Mutating a nanobody against a Spore coat protein U/FanG domain

The target is a bacterial Spore coat protein U/FanG domain-containing protein.

Target sequence: MLLCLFLVGRAQAACTVSATGINFGVYDTFAVTPLDSTGSITVSCDRNPPTDVTVAIGPSGTSGGFTPRMMGQASRPGRLNYNLFTNASRNVIWGDGTGGTATVFLRKINRNHPETATIYGRIPPLQSVASGSYSDRLTVTITP

Starting nanobody, numbered sequentially rather than by an antibody scheme: EVQLVESGGGLVQAGGSLRLSCVASGINISNISMAWYRQPPGNERDWVATIRQGRTAYADSVKGRFTVSRDNAKNTLYLQMNSLEPEDTATYYCWDNSNGIWGQGTLVTVSS

Structure prediction before any mutation:
Amino acid sequence: MLLCLFLVGRAQAACTVSATGINFGVYDTFAVTPLDSTGSITVSCDRNPPTDVTVAIGPSGTSGGFTPRMMGQASRPGRLNYNLFTNASRNVIWGDGTGGTATVFLRKINRNHPETATIYGRIPPLQSVASGSYSDRLTVTITP
Amino acid sequence: EVQLVESGGGLVQAGGSLRLSCVASGINISNISMAWYRQPPGNERDWVATIRQGRTAYADSVKGRFTVSRDNAKNTLYLQMNSLEPEDTATYYCWDNSNGIWGQGTLVTVSS
């Protein structure tokens, strides 16, 4: 089961952003523990003096929101709830700052000092979903 | 038409207990995945507990304090909430995983 992150840069001309995908692996629909995974976002800016950057992750391309995000199948109606978090405890939803979601703030970025933030993902257990591949498309926005 | 109706919310003091109910119509809940989510004021909805057949799972923040169950004869999902804390204040939603259906929610307020 593969989560796809699609990166659309909304940054100033001097900053770029790259992201890993998040692969949750195989979801066992009978497991009683959450399926957790991680990814990362790296921001590089060609700025002097260094700049601070706010990183937002958009709503689910499948559900249209953060409550919760969903992965979907390409040609089937199956949906799998998940979310992305700013912290390892997975209790602060990483979003765009609306509706109680948080953004991540990266400091003092220049051409010699890119910064990386970790994305903490979680799929709640015991969801009854059809077999197959599930994915979601997300936009990452950086604001210097 | 599938409908889920939550009830049992209210104001309770910290340390207290409440039992939430979610009555389902238009589906039989006995063999599907049902879950509780909660939305604290000013925050997004987050997972609390899931029941599927004979298995249950809980978010770490509620483990040991909350119990999800169902009464198949009444087609009703329950959430027993014990040792309530102010951080449990939220609107609680019933979720039907099979049909992607939310209930309308029931508000729980835990005063200190």

All structures and binding effects described here are inferred by computation, and none has been measured.

The first trial makes R52->K/A57->L, both in the binder's CDR2 loop. Carrying these mutations, the binder is predicted to bind far worse than the starting design. In that design, R52 hydrogen-bonds to the target's T29, including its backbone, and lies against target residues T29, F30, L126 and S128. The binder's small A57 nestles against the target's V32, P125 and L126. The variant cannot be placed reliably, so its new contacts are unknown. Lysine has fewer hydrogen-bond donors than arginine, and leucine needs more room than alanine, but this trial cannot say which matters. Both mutations are dropped.

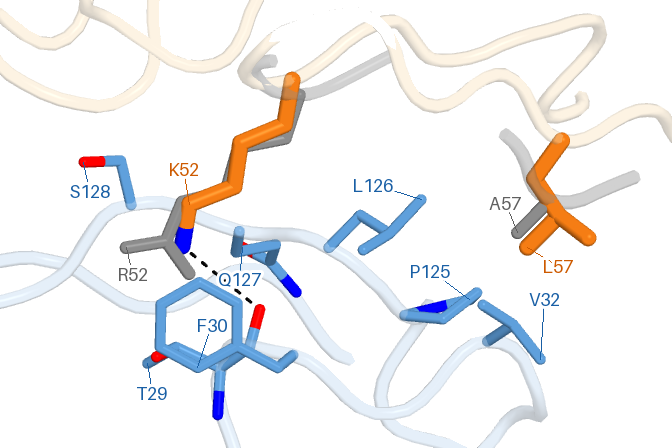
R52->K/A57->L near target T29, F30, V32 and L126, with old side chains in gray, new ones in orange and target residues in blue. Here and below, any dashes link polar atoms that lie close in one sampled model; the text follows the consensus of the predictions, so the two can differ.

The second trial stays in CDR2 with R52->P/R55->K. In the model, this pair appears to leave the binder far worse at binding the target. The original R55 hydrogen-bonds to the backbone of target F30 and rests against F30 and L126, so both arginines hold the same patch. Again, no dependable arrangement of the complex emerges. Proline cannot offer the hydrogen bonds of R52 and also restricts the backbone, which makes it a plausible cause, though the lysine may contribute. The starting design stays.

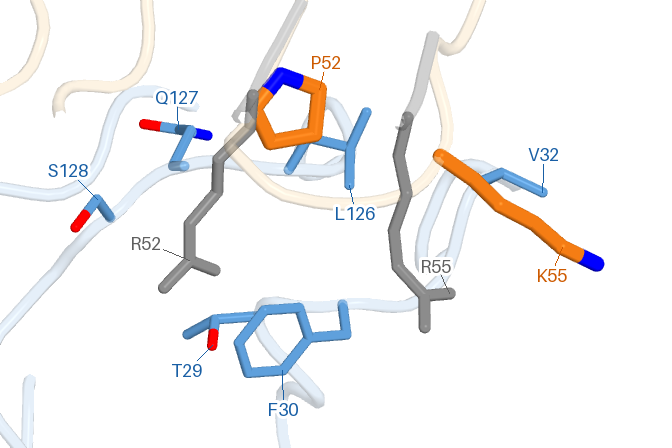
R52->P/R55->K, laid onto the earlier design's pose, near target T29, F30 and L126.

The third trial, T56->I/A57->V in CDR2, is predicted to reduce affinity sharply. The binder's T56 only grazes target V32 and L126, whereas A57 sits firmly against those two and P125. The variant's position on the target is too uncertain to give contacts. Both failed trials that enlarge A57 suggest a tight space there, although each includes a second mutation. Neither change is kept.

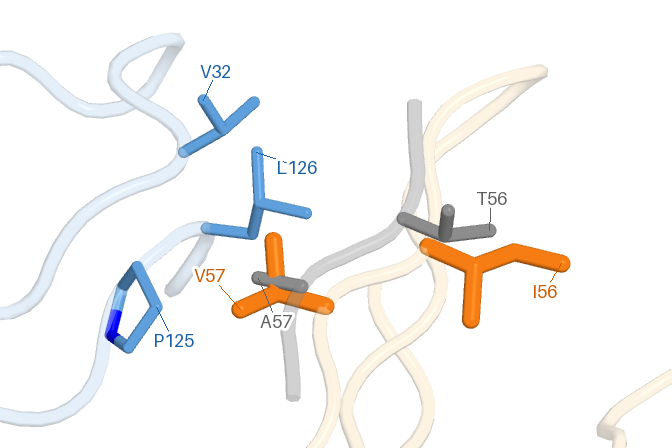
T56->I/A57->V beside target V32, P125 and L126.

The fourth trial pairs a CDR1 mutation with one in CDR2, I32->N/R55->L. This variant should bind more tightly than the starting design, according to the prediction. The binder's position 32 has no lasting contact with the target as either isoleucine or asparagine. At position 55, leucine gives up the hydrogen bond to the backbone of target F30, keeps touching F30 and L126, and adds V32. These three target side chains are all nonpolar, so leucine may suit them better than a charged arginine. N32 could also help through the shape of its loop, and the credit belongs to the pair. This becomes the best design so far.

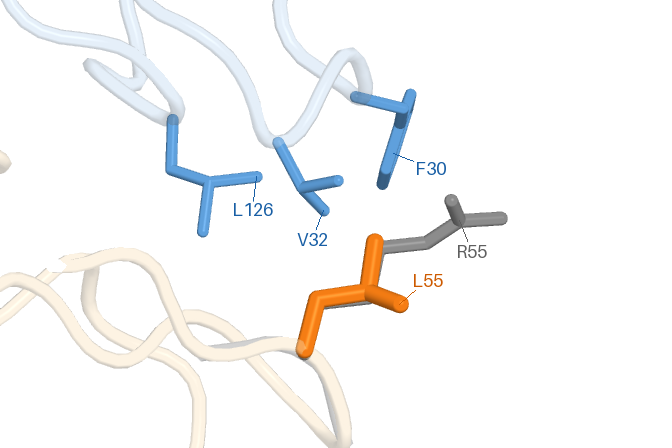
R55->L among target F30, V32 and L126.

The fifth trial makes G54->S in CDR2. Given this mutation, the variant is expected to roughly equal the best design so far in binding. Neither glycine nor serine holds a steady contact with the target, so the added hydroxyl has no apparent partner there. Elsewhere, the binder's framework residue E44 picks up contact with target G99, without a clear benefit. G54 is retained.

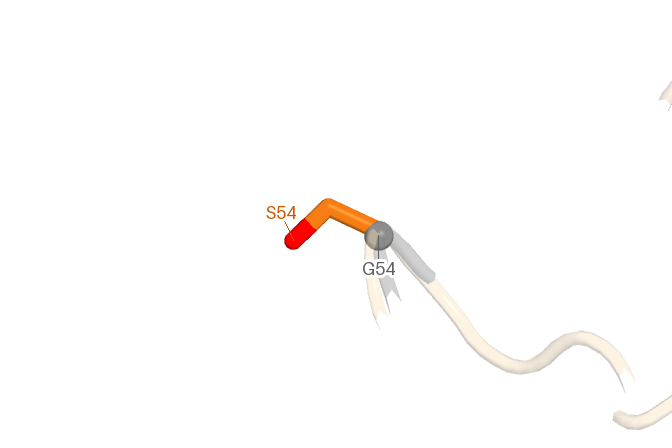
G54->S, with no target residue close enough to be drawn.

The sixth trial moves to CDR3 with N97->Q/S98->E. Predicted binding is improved over the best design so far. The binder's N97 lies against target Q127 and hydrogen-bonds to the backbone of S128. Glutamine, one carbon longer, instead bonds to the backbone of target R79 while touching both Q127 and S128. Next door, the binder's S98 only brushes target S128, but E98 forms a hydrogen bond with it. Elsewhere, binder D46 gains contact with target F85, and binder S33 no longer rests against S128. The longer polar side chains seem to let CDR3 link two stretches of the target, though their separate shares are unknown. Both are carried forward.

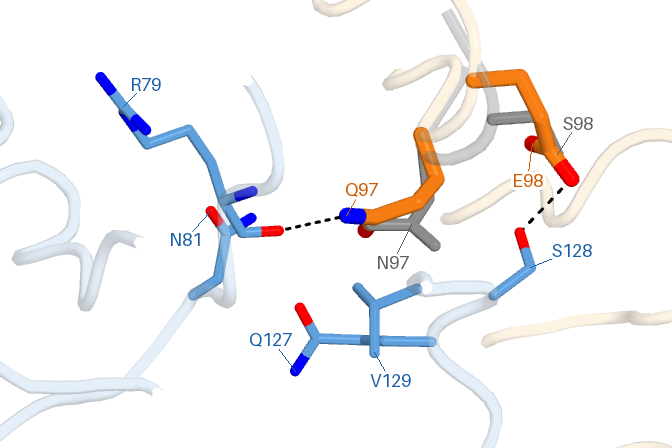
N97->Q/S98->E near target R79, Q127 and S128.

The seventh trial makes N32->Y/L55->R, in CDR1 and CDR2. With these mutations, the binder is predicted to bind far worse than the best design so far. The returning arginine recovers its hydrogen bond to the backbone of target F30 and still touches F30 and L126, but loses leucine's contact with V32. The binder's Y32, like N32, has no steady target partner. The result fits a preference for a nonpolar residue at 55. However, position 32 has changed both times, and the contacts alone hardly explain so large a loss, so tyrosine may be disturbing CDR1. N32 and L55 stay.

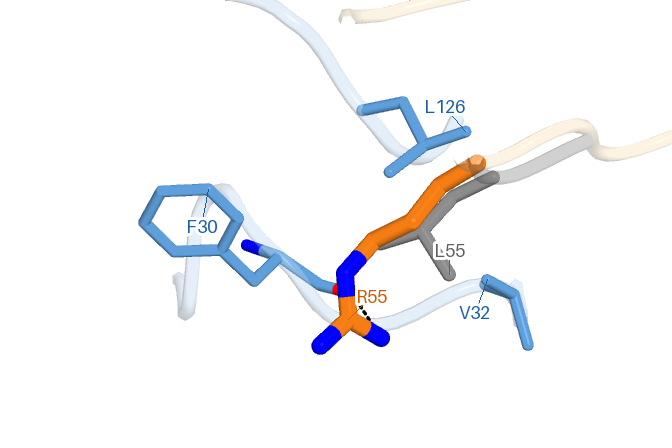
L55->R beside target F30, V32 and L126.

The eighth trial makes W95->F in CDR3. In the model, this appears to leave the binder worse at binding than the best design so far. Tryptophan's double ring lies against M70 and N81, both on target strands. Phenylalanine loses M70 and makes only glancing contact with N81. Being aromatic is apparently not enough here, and the larger ring is probably needed to cover both residues. W95 is kept.

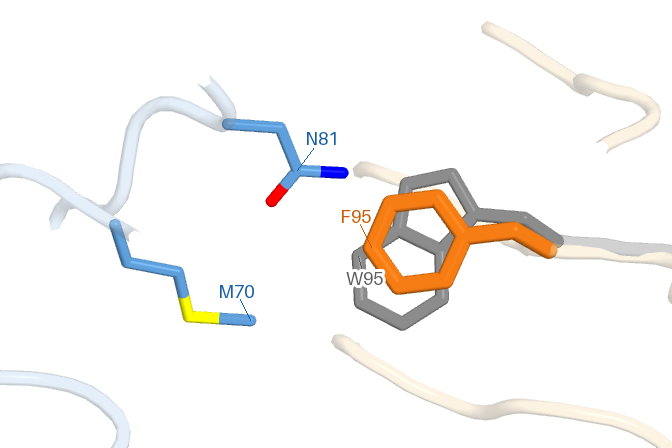
W95->F next to target M70 and N81.

The ninth trial, R52->Y in CDR2, comes out as about neutral for predicted affinity. Tyrosine loses all of arginine's contact with target T29, hydrogen bonds included, yet still lies against F30, L126 and S128. The bonds to T29 therefore seem dispensable, at least when a broad ring covers the neighboring surface. With no clear gain, the best design so far keeps R52.

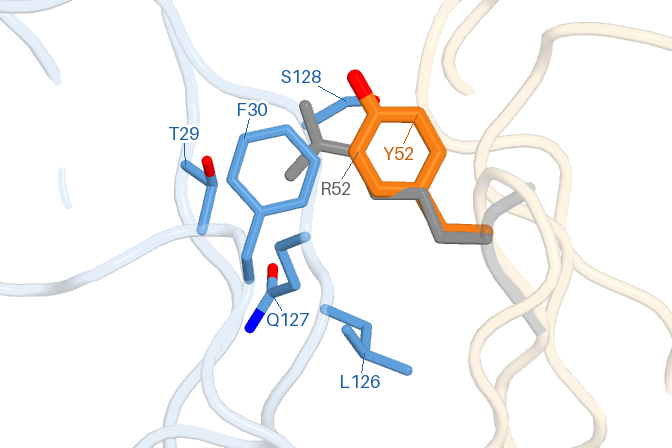
R52->Y near target T29, F30, L126 and S128.

The tenth trial makes S33->G/T50->E, in CDR1 and CDR2. By prediction, this variant should bind far less tightly than the best design so far. Both original residues meet target L126: S33 hydrogen-bonds to its backbone, and T50 rests against it. The model finds no trustworthy placement for the variant. Glycine removes the serine hydroxyl, while glutamate would bring a negative charge up to a nonpolar leucine, and either could be costly. Both mutations are discarded.

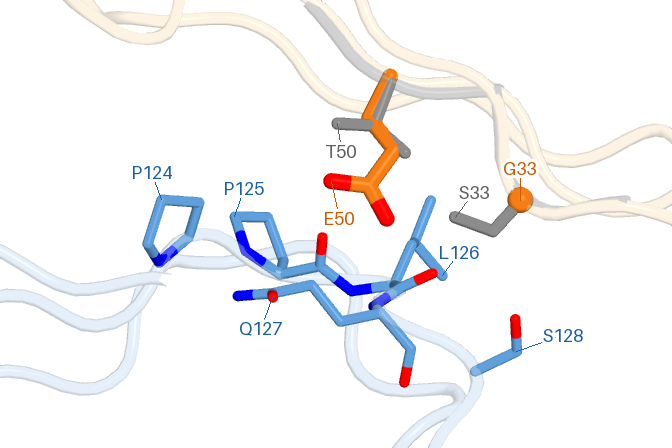
S33->G/T50->E, laid onto the earlier design's pose, near target P125, L126 and Q127.

The eleventh trial makes G100->Q in the binder's CDR3. Given this mutation, the variant is expected to surpass the best design so far in binding. Glycine has no side chain and keeps no steady contact with the target, whereas glutamine reaches target R79 and lies along it. As the only mutation, it can take the credit. A long, uncharged polar side chain plausibly adds contact without repelling the arginine, whose backbone is already held by the binder's Q97. Q100 joins the best design so far.

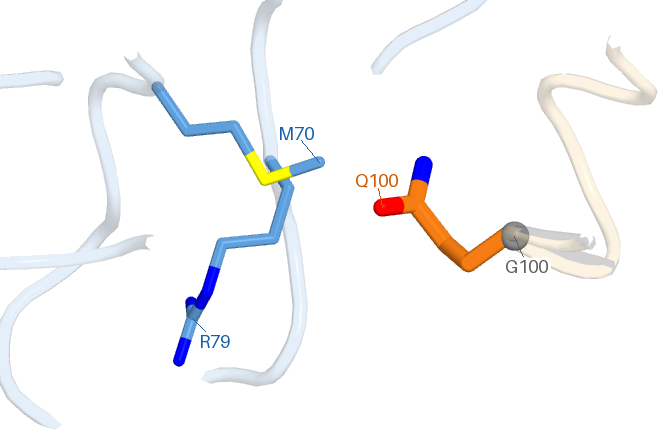
G100->Q near target M70 and R79.

The twelfth trial makes S33->I/T50->S, in CDR1 and CDR2. Predicted binding is severely impaired relative to the best design so far. Isoleucine touches target Q127 and S128 but loses serine's hydrogen bond to the backbone of L126, while S50 still meets L126 as threonine did. Other binder residues suffer too: R52 loses target S128, W95 loses N81, and Q97 loses its bond to the backbone of R79. One reading is that the bulkier isoleucine props the surfaces apart, although a role for S50 cannot be excluded. S33 and T50 stay.

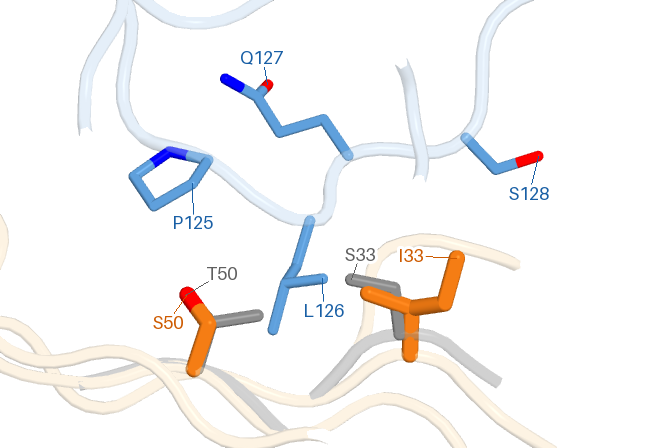
S33->I/T50->S beside target L126, Q127 and S128.

The thirteenth trial makes R52->K alone in CDR2. Carrying it, the binder is predicted to bind about as well as the best design so far. Lysine preserves the hydrogen bonds to target T29 and the contacts with F30 and L126. It lies less closely against T29 and S128 but adds a hydrogen bond to S128. Position 52 thus accepts lysine as well as tyrosine, which points to A57->L as the likelier problem in the first trial, though the surrounding design has since changed. R52 is retained.

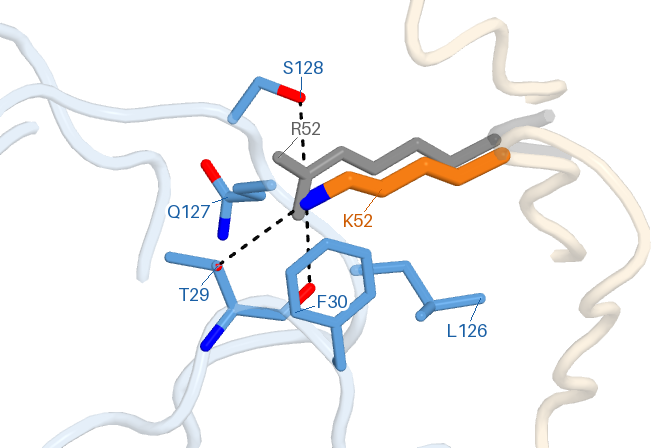
R52->K near target T29, F30, L126 and S128.

The fourteenth trial makes A57->I in CDR2. In the model, this appears to leave the binder far worse at binding than the best design so far. Alanine's snug contact with target V32, P125 and L126 gives way to a complex too uncertain to interpret. This time position 57 changes alone, and the result agrees with the leucine and valine variants. A nonpolar site does not always reward a larger nonpolar residue, and this one seems to have room for little more than a methyl group. A57 stays.

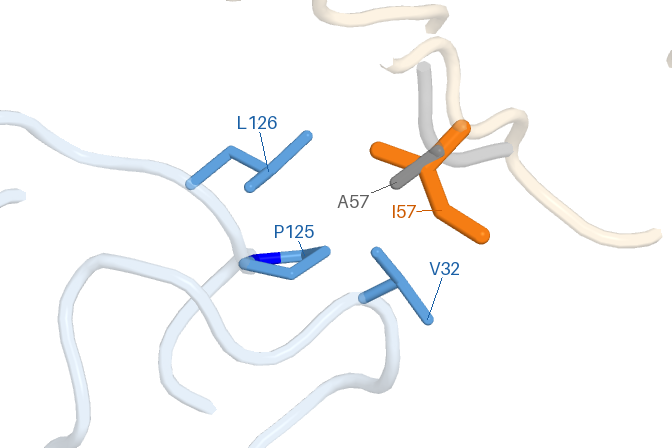
A57->I among target V32, P125 and L126.

The fifteenth trial, S33->F in CDR1, is predicted to weaken affinity greatly compared with the best design so far. Serine hydrogen-bonds to the backbone of target L126, while the phenylalanine variant settles into no reliable position. The ring has no hydroxyl and probably crowds this stretch of the target. Glycine and isoleucine also appear in poorly performing variants, so the inference that fits all three is a need for a small side chain that can hydrogen-bond. The mutation is dropped.

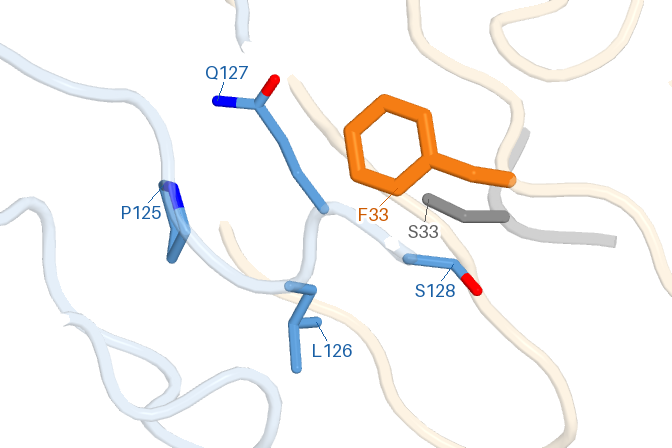
S33->F beside target L126, Q127 and S128.

The best design overall comes from the eleventh trial and carries I32->N/R55->L/N97->Q/S98->E/G100->Q. It is predicted to bind far better than the starting design, and its interface is modelled with confidence.

Final sequence: EVQLVESGGGLVQAGGSLRLSCVASGINISNNSMAWYRQPPGNERDWVATIRQGLTAYADSVKGRFTVSRDNAKNTLYLQMNSLEPEDTATYYCWDQENQIWGQGTLVTVSS

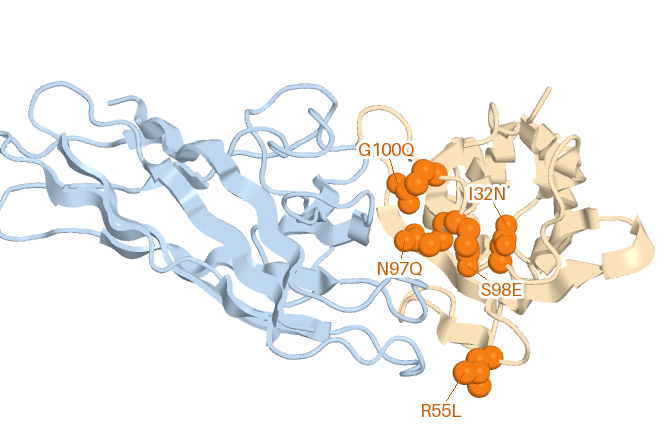
The whole final complex, with the target in pale blue, the binder in pale orange and the side chains that differ from the start as orange spheres.

Against this target, the predictions favor a close fit around L126. The binder needs a small hydrogen-bonding residue, S33, at that leucine's backbone, and the tiny A57 against target V32, P125 and L126. Binder T50 also touches L126 and is best left in place, although it was never changed alone. Leucine at binder position 55, accompanied by N32, is favored over the nonpolar patch of target F30, V32 and L126. Binder position 52 is more forgiving, with arginine, lysine and tyrosine performing alike.

In CDR3, the predictions favor the large ring of W95 against target M70 and N81, and long polar side chains, Q97, E98 and Q100, around target R79, Q127 and S128. The binder's framework adds contacts that no trial tests: Y37 with target N81, G42 and E44 with the target's G99 to T101 stretch, R45 with T67, D46 with F85, W47 with P34, P124 and P125, and W102 with P68. The clearest things to avoid in the binder are bulk at 33 or 57 and a smaller ring at 95. Proline at 52, glutamate at 50 and tyrosine at 32 are also suspect, though each was tried only alongside another mutation.